# Refining a nanobody against NAD(P)H-hydrate epimerase

The target is an NAD(P)H-hydrate epimerase from Bacillota. The nanobody's site on it spans a β-strand, nearby helices and the N-terminal loop.

Target sequence: MHFVTGEKMRKIDKYCIENLGIPAIVLMENAALKVLKHLHTDKLKKYIIVAATGNNGGDGLAVARHLITMDKEVKVFILGSLDKTSKCFSINYNILKNMEADIQVIKNQNNINNLKKEIKKGDIVIDSIFGTGLSKSIKGEYKETIKVINKYSKHILSIDIPSGLNCDTGEIYNVCIKANETVTLQLNKKGFLNPNAKDYTGEVLIERIGMPPNIVDIF

Starting nanobody: QVQLQESGGGLVQAGGSLRLSCAASGSGARILYMGWYRQAPGKEREFVAGIDSDGDTTYADSVKGRFTISRDNAKNTVYLQMNSLKPEDTAVYYCAVTAIEPDPLYPDVLRLSVYWGQGTQVTVSS

A model of the two together, with the target as the first chain:
């Protein structure tokens, strides 16, 4: 079992997409289905997804799409600019808009207050804000949103890595989601070896998303 | 489930030595990382030393050159040899273990689990 740095994970992702030809949207769909396995859809009804506009956020939007098709109550809150999104995020965002999903963009304190109200009524919050690409302190609406999620959620599941955790060291930048569970995608992250990271990751579950076995050995 | 048994703490004079050990037991889990942490009264728990399954070691700056971590993979036991002890080394020392084990609901899914020992007191008199 290999534990990888964020840099190595990015190289593996690039190899799969560019050299093997696996479309990025296919990897995202597989990731969403694997996360969905751990969302207790036989028991829970109301899901809150909090997503930024990169590929980690795109994973969360794909999960939201599946939950809607399963007749779940889904509220999506987006952090960041809709003018600057990853391609896979945009694909799932447009599908959710066409499905008339309940989507709000967090721009100010009023939007954060509404997130708080929805979290209090919800069964679980899905953290889809930052993945392995986080490299600096978290500020502004991102920081306040993470604090609200931590304080008011009944249960938190993080996609790939808790937002705010350094994936290489397992230390936090300045604020970090305190997840009950983390579904990490394809490979363990080196930071998860740090025992103190468990305060933020909760239970770490490793799910394969369709990359070749022993892919880490290529690099 | 992994269970941890710590031993080797006690009272020692400054300049002295102690050897801590921590044995991990349990079925179905693969031990990946073993380490030592410590907590002095009124302070946060801090990293002391760690060793992975490949034998790669890391140390806190405050203990480099004085402490040596080692492991016996056959016994799933980690050791911390503490030499040239100082009064500031006084703390409760905790063993921590990171392991991979099958998820009980989805046997094809692996779970990463962290286990902490109960702690052993080390007191260094001046």
């Amino acid at each position: 079992m290999h534990f990888v740095t964020g840099e190595k994970m990015r190289k593996i992702d690039k190899y799969c997409i560019e050299n093997l030809g696996i479309p990025a949207i296919v990897l995202m769909e597989n990731a969403a289905l694997k996360v969905l396995k751990h969302l207790h859809t036989d028991k829970l009804k109301k899901y809150i997804i909090v997503a930024a506009t990169g590929n980690n956020g795109g994973d969360g939007l794909a999960v939201a799409r599946h939950l809607i098709t399963m007749d779940k109550e889904v509220k999506v809150f987006i952090l960041g600019s809709l003018d600057k999104t990853s391609k896979c995020f945009s694909i799932n965002y447009n599908i959710l808009k066409n499905m008339e999903a309940d989507i709000q963009v967090i721009k100010n304190q009023n939007n954060i207050n509404n997130l708080k109200k929805e979290i209090k009524k919800g069964d679980i919050v899905i953290d889809s804000i930052f993945g392995t690409g986080l490299s600096k302190s978290i500020k502004g609406e991102y920081k306040e949103t993470i604090k609200v999620i931590n304080k008011y959620s009944k249960h938190i599941l993080s996609i790939d890595i808790p937002s705010g955790l350094n994936c290489d060291t397992g230390e936090i930048y300045n604020v970090c989601i305190k997840a009950n569970e983390t579904v990490t995608l394809q490979l363990n992250k080196k930071g998860f070896l740090n025992p103190n990271a468990k305060d933020y990751t909760g239970e770490v579950l490793i799910e394969r998303i369709g990359m070749p076995p022993n892919i880490v050995d290529i690099f | 489930q992994v269970q941890l048994q710590e031993s080797g703490g006690g009272l020692v004079q400054a300049g002295g030595s102690l050897r801590l050990s921590c044995a991990a037991s349990g079925s179905g889990a693969r031990i990946l990382y073993m380490g030592w942490y410590r907590q002095a009264p009124g302070k946060e728990r801090e990293f002391v030393a760690g060793i992975d399954s490949d034998g790669d070691t890391t140390y806190a700056d405050s203990v480099k050159g004085r402490f040596t971590i080692s492991r016996d993979n056959a016994k799933n036991t980690v050791y911390l040899q503490m030499n040239s002890l100082k009064p500031e080394d006084t703390a409760v020392y905790y063993c921590a273990v990171t392991a991979i084990e099958p998820d009980p609901l989805y046997p094809d899914v692996l779970r990463l689990s962290v286990y902490w020992g109960q702690g052993t007191q080390v007191t260094v008199s001046s």

All structures and binding effects here are computed predictions, not measurements. Numbering is sequential along each chain, with no antibody scheme, and residues belong to the nanobody unless marked as the target's.

At the start, Leu110 and Leu112 in CDR3 form backbone hydrogen bonds with target strand residues Ile206 and Val204. Tyr106 reaches target Lys37 and His38, while side chains from CDR1, CDR3 and the framework gather around target Leu193 and Pro195. Each round edits the best design so far, the incumbent, and only an improvement is carried forward.

## CDR3 along the target strand

In round 1, predicted binding after R111N is sharply reduced. Arg111 forms a salt bridge with target Glu203 and lies against target Leu205, whereas the variant cannot be placed reliably. Asparagine, short and neutral, probably fills neither role.

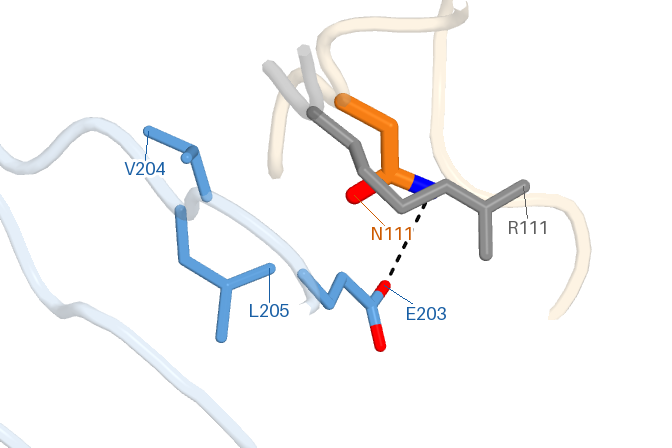
R111N, with the old side chain gray, the new one orange, and target Glu203, Val204 and Leu205 blue. Here and below, any dashes link polar atoms that lie close in one sampled model; the text goes by what most predictions agree on, which may be fewer bonds.

Round 2 tries L110E/R111P, and the modelled complex weakens greatly. No dependable pose emerges. Proline cannot keep the arginine's salt bridge and may distort the backbone pairing next door, though its effect cannot be separated from the glutamate's.

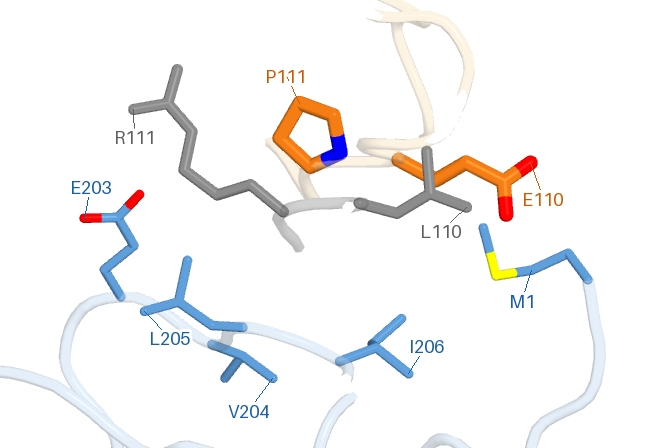
L110E/R111P beside target Met1 and the strand from Glu203 to Ile206.

Round 3's edit, D108N, is predicted to compromise binding. Asp108 only grazes target Lys37, yet the variant has no convincing placement. The negative charge may matter near that lysine, but so faint a contact does not explain the loss.

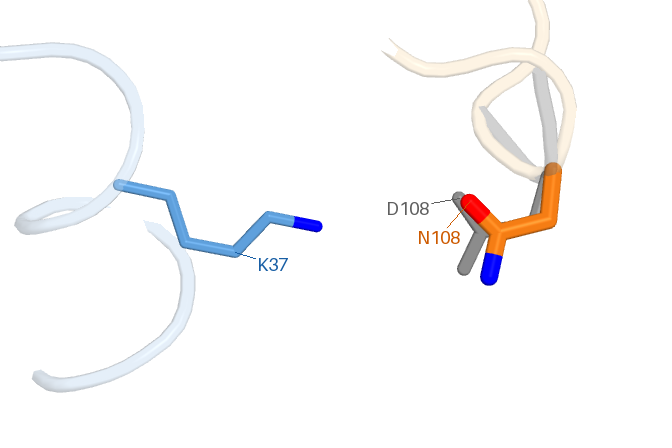
D108N near target Lys37.

In round 4, the nanobody with V109T/L110K is a stronger predicted binder and becomes the incumbent. Thr109 keeps valine's packing on target Leu205 and adds hydrogen bonds to target Lys37 and Glu207. Lys110 retains the backbone bond to target Ile206 and now rests against that residue and target Met1. Threonine, shaped like valine but bearing a hydroxyl, plausibly suits this partly polar spot, although either edit could supply the gain.

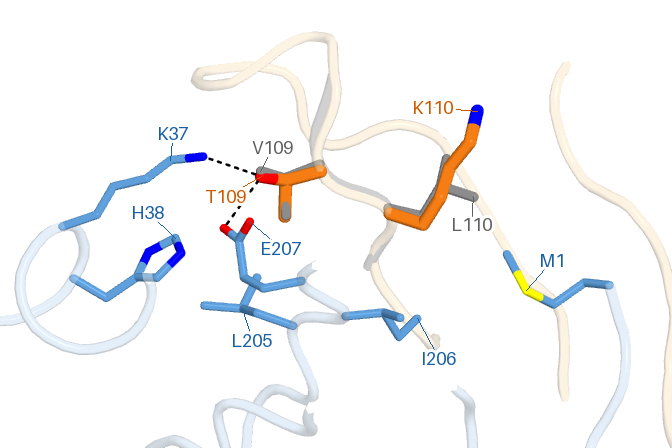
V109T/L110K among target Met1, Lys37, Leu205, Ile206 and Glu207.

## Around target Leu193 and Pro195

Round 5 assesses Y33F/D103T, whose computed binding is weaker than the incumbent's. In CDR1, Tyr33 touches target Leu193 and Pro195, but Phe33 reaches only the leucine. Position 103 in CDR3 just brushes target Leu205 either way. The lost packing is a possible cause, as is an effect of Thr103 on the loop.

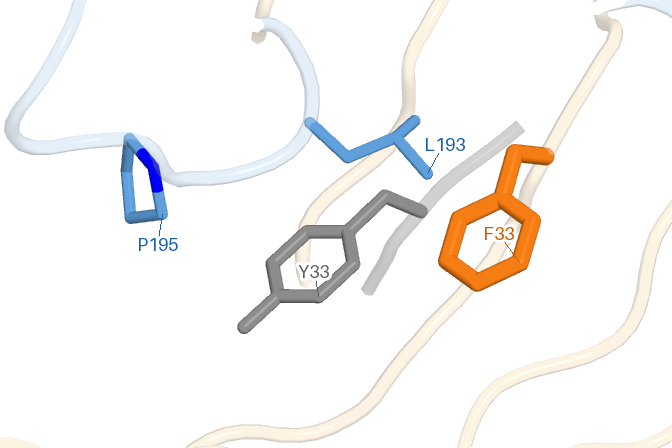
Y33F beside target Leu193 and Pro195.

For round 6's T98V variant, predicted affinity rises, and the edit is kept. Thr98, early in CDR3, hydrogen-bonds to the backbone of target Leu193. Valine gives up that bond but packs against target Pro195 as well as the leucine, suggesting that nonpolar contact is worth more here.

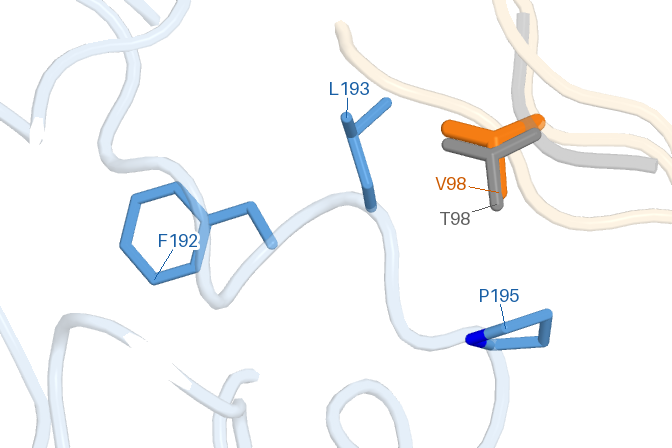
T98V with target Phe192, Leu193 and Pro195.

## Across the CDR3 loop

After round 7's D103G/K110Y, modelled binding is much reduced. Gly103 loses the faint contact with target Leu205, and Arg111 also comes away from that residue. Tyr110 keeps the backbone bond to target Ile206 but loses lysine's packing there. A new salt bridge from Asp108 to target Lys37 does not compensate. Glycine may loosen the loop, or the ring may fit poorly.

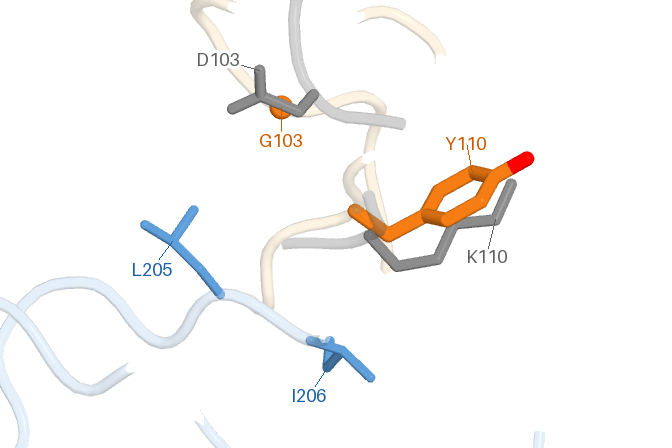
D103G/K110Y near target Leu205 and Ile206.

With I100N in round 8, the predicted complex weakens. Both side chains touch target Met1, but Tyr33 and Val98 lose their hold on target Pro195. Isoleucine may therefore help seat the neighboring parts of the interface.

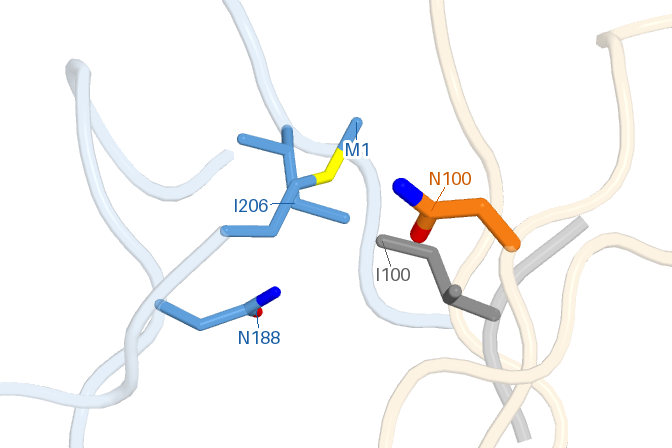
I100N with target Met1, Asn188 and Ile206.

Round 9's Y106F/V114E appears neutral in the prediction, so the incumbent stays. Phe106 lies against target Lys37 and His38 as tyrosine does, while Glu114 keeps valine's contact with target Pro195 but not with target Lys198. Elsewhere, Arg30 and Leu32 pick up target His2, Leu32 leaves target Met1 and Phe3, and Ala96 leaves target Pro195. These shifts may roughly cancel.

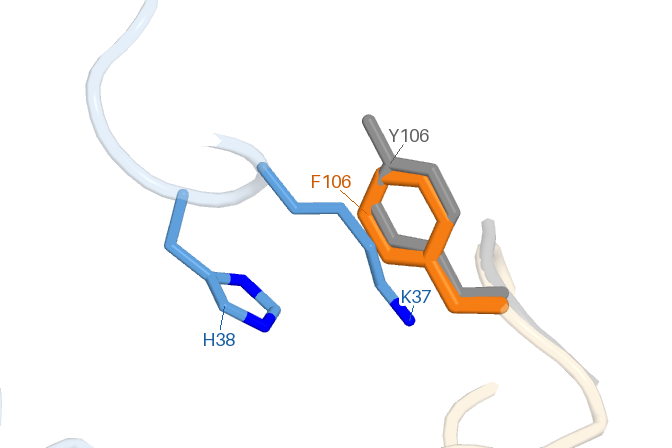
Y106F beside target Lys37 and His38.

In round 10, the nanobody with Y106P/D108S is a far weaker predicted binder. It finds no trustworthy pose. Proline removes the aromatic ring that rests on target Lys37 and His38, and it constrains the backbone. Asp108 has no lasting target contact, but round 3 suggests that replacing it could also contribute.

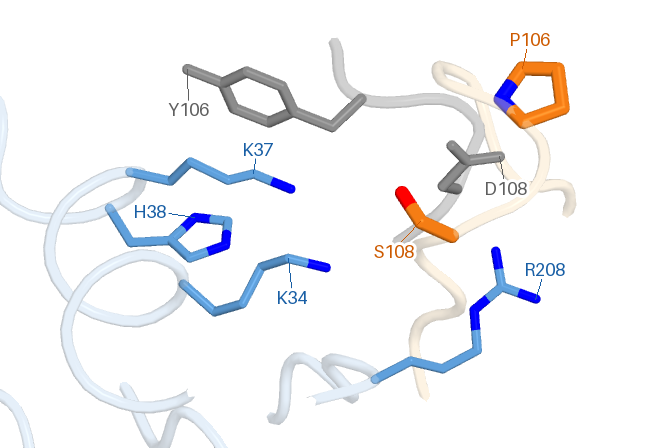
Y106P/D108S, laid onto the earlier design's pose, with target Lys34, Lys37, His38 and Arg208.

## Between target Phe3 and Leu193

Round 11 tests L32M, whose computed binding is stronger, making it the incumbent. In CDR1, Leu32 touches target Met1 and Phe3. Met32 keeps only the phenylalanine, which Ile100 now also contacts. The flexible, unbranched methionine may let these side chains settle better around the ring.

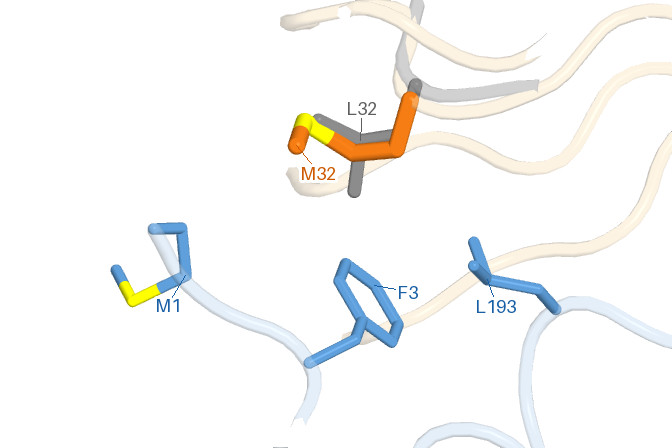
L32M with target Met1, Phe3 and Leu193.

For M32Y/L112F in round 12, expected affinity falls steeply. Met32 leans on target Phe3, and Leu112 nestles among target Phe3, Phe192 and Val204, but the variant cannot be positioned with confidence. Either new ring may be too bulky for this shared space.

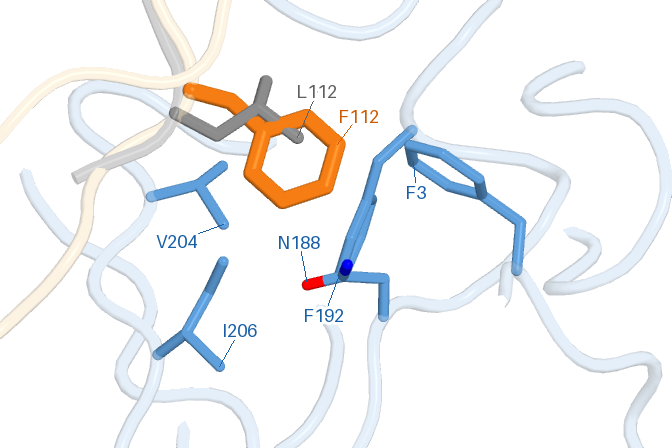
L112F among target Phe3, Asn188, Phe192, Val204 and Ile206.

In round 13, predicted binding after Y33W/D52Y is improved, and both edits are carried forward. Trp33 covers target Leu193 and Pro195, where the incumbent's tyrosine meets only the proline. In CDR2, Asp52 makes no stable contact, while Tyr52 reaches target Phe3, Lys190 and Leu193. Met32 gains target Leu193 and Ile100 gains target Ile206, although Ile100 and Leu112 leave target Phe3. The larger rings probably bury more of this mostly nonpolar surface, with the credit belonging to the pair.

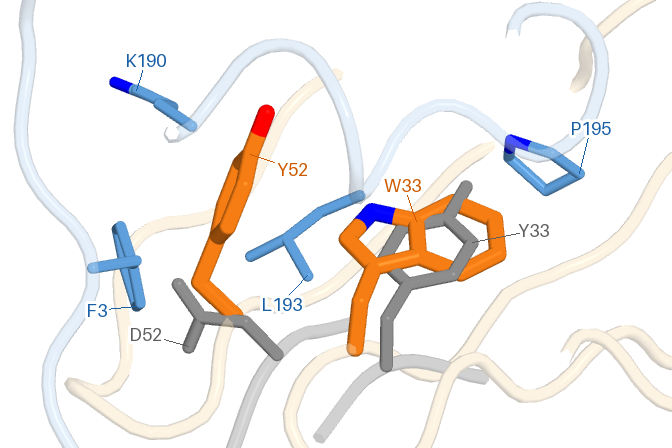
Y33W/D52Y with target Phe3, Lys190, Leu193 and Pro195.

Round 14 brings Y52F/Y106W, and the modelled complex weakens severely. Phe52 retains only target Leu193, and Trp106 loses target His38 and the hydrogen bond to the backbone of target Lys37. Met32 parts from target Leu193, and Trp33 and Val98 from target Pro195, though Leu112 regains target Phe3. Either edit might be shifting the whole nanobody.

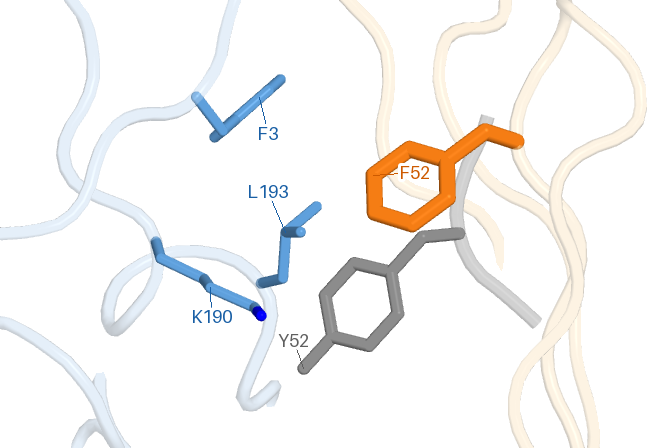
Y52F beside target Phe3, Lys190 and Leu193.

## The rim and the strand

Round 15's Y106F is predicted to be neutral and is not adopted. The hydrogen bond to the backbone of target Lys37 disappears, but the ring still lies against that residue and target His38. The hydroxyl thus seems dispensable.

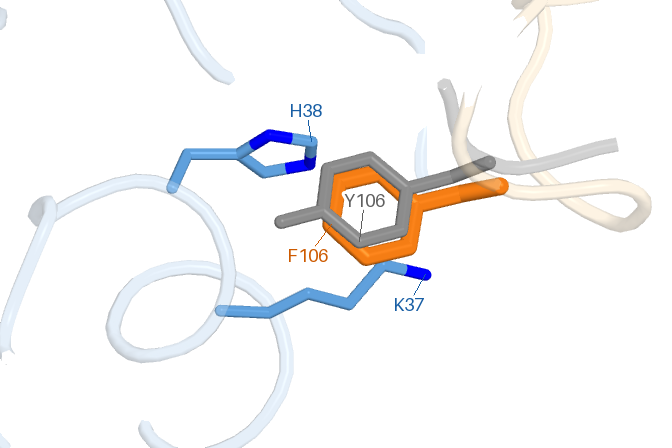
Y106F with target Lys37 and His38.

In round 16, the nanobody with S53I is comparable in computed binding to the incumbent, which stays. Serine and isoleucine at this CDR2 position both merely skim target Phe3, so the added bulk probably finds little to bury.

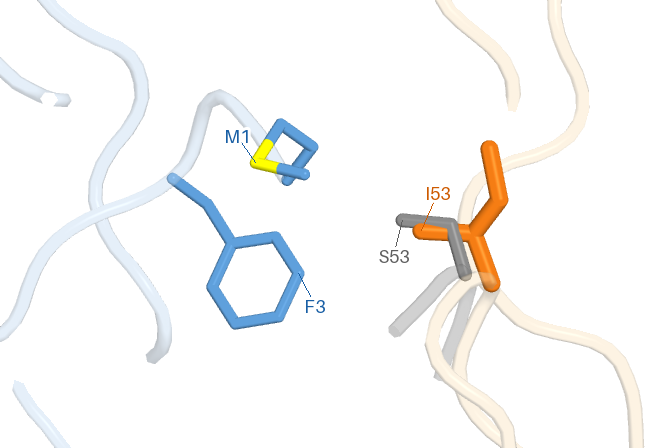
S53I near target Met1 and Phe3.

Round 17 assesses R111N/L112Q, whose predicted binding is far weaker than the incumbent's. Asn111 loses the salt bridge to target Glu203 and scarcely reaches target Leu205. Gln112 keeps leucine's contacts and adds hydrogen bonds to target Asn188 and the backbone of target Phe192. Given round 1, R111N could account for the loss, leaving glutamine's own effect unknown.

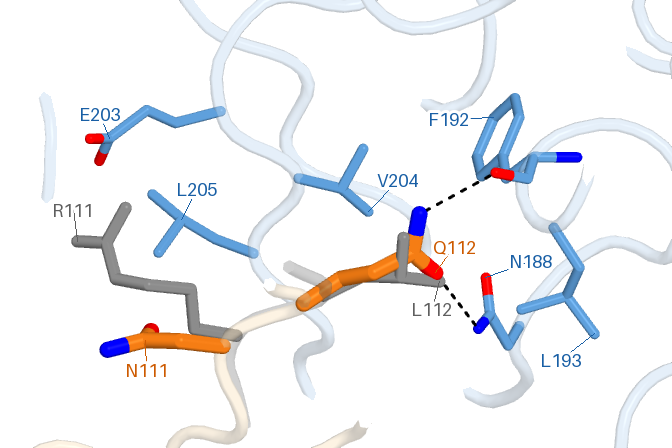
R111N/L112Q among target Asn188, Phe192, Glu203, Val204 and Leu205.

## The whole interface

The best design is that of round 13. It carries L32M/Y33W/D52Y/T98V/V109T/L110K and is predicted to bind far better than the start, with a confidently modelled interface.

Final nanobody: QVQLQESGGGLVQAGGSLRLSCAASGSGARIMWMGWYRQAPGKEREFVAGIYSDGDTTYADSVKGRFTISRDNAKNTVYLQMNSLKPEDTAVYYCAVVAIEPDPLYPDTKRLSVYWGQGTQVTVSS

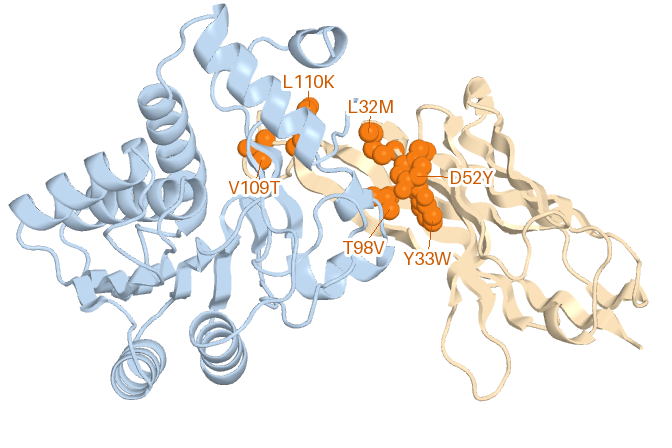
The final complex, with the target pale blue, the nanobody pale orange and side chains that differ from the start as orange spheres.

Along the target strand, the predictions favor backbone pairing through positions 110 and 112, with a long, positive Arg111 facing target Glu203. Leu112 fits against target Phe192 and Val204. Thr109 and Lys110 are favored together, the threonine offering hydrogen bonds to target Lys37 and Glu207.

Over target Phe3, Leu193 and Pro195, they favor nonpolar coverage: flexible Met32, compact Val98 and the aromatic pair Trp33 and Tyr52, supported by hydrophobic Ile100. At the rim, either tyrosine or phenylalanine serves at 106, and either serine or isoleucine at 53.

They argue against asparagine at 100, 108 or 111. Prolines at 106 or 111, larger rings at 32, 106, 110 or 112, phenylalanine at 33 or 52, and replacements for Asp103 also deserve caution, though each is tested only alongside another edit.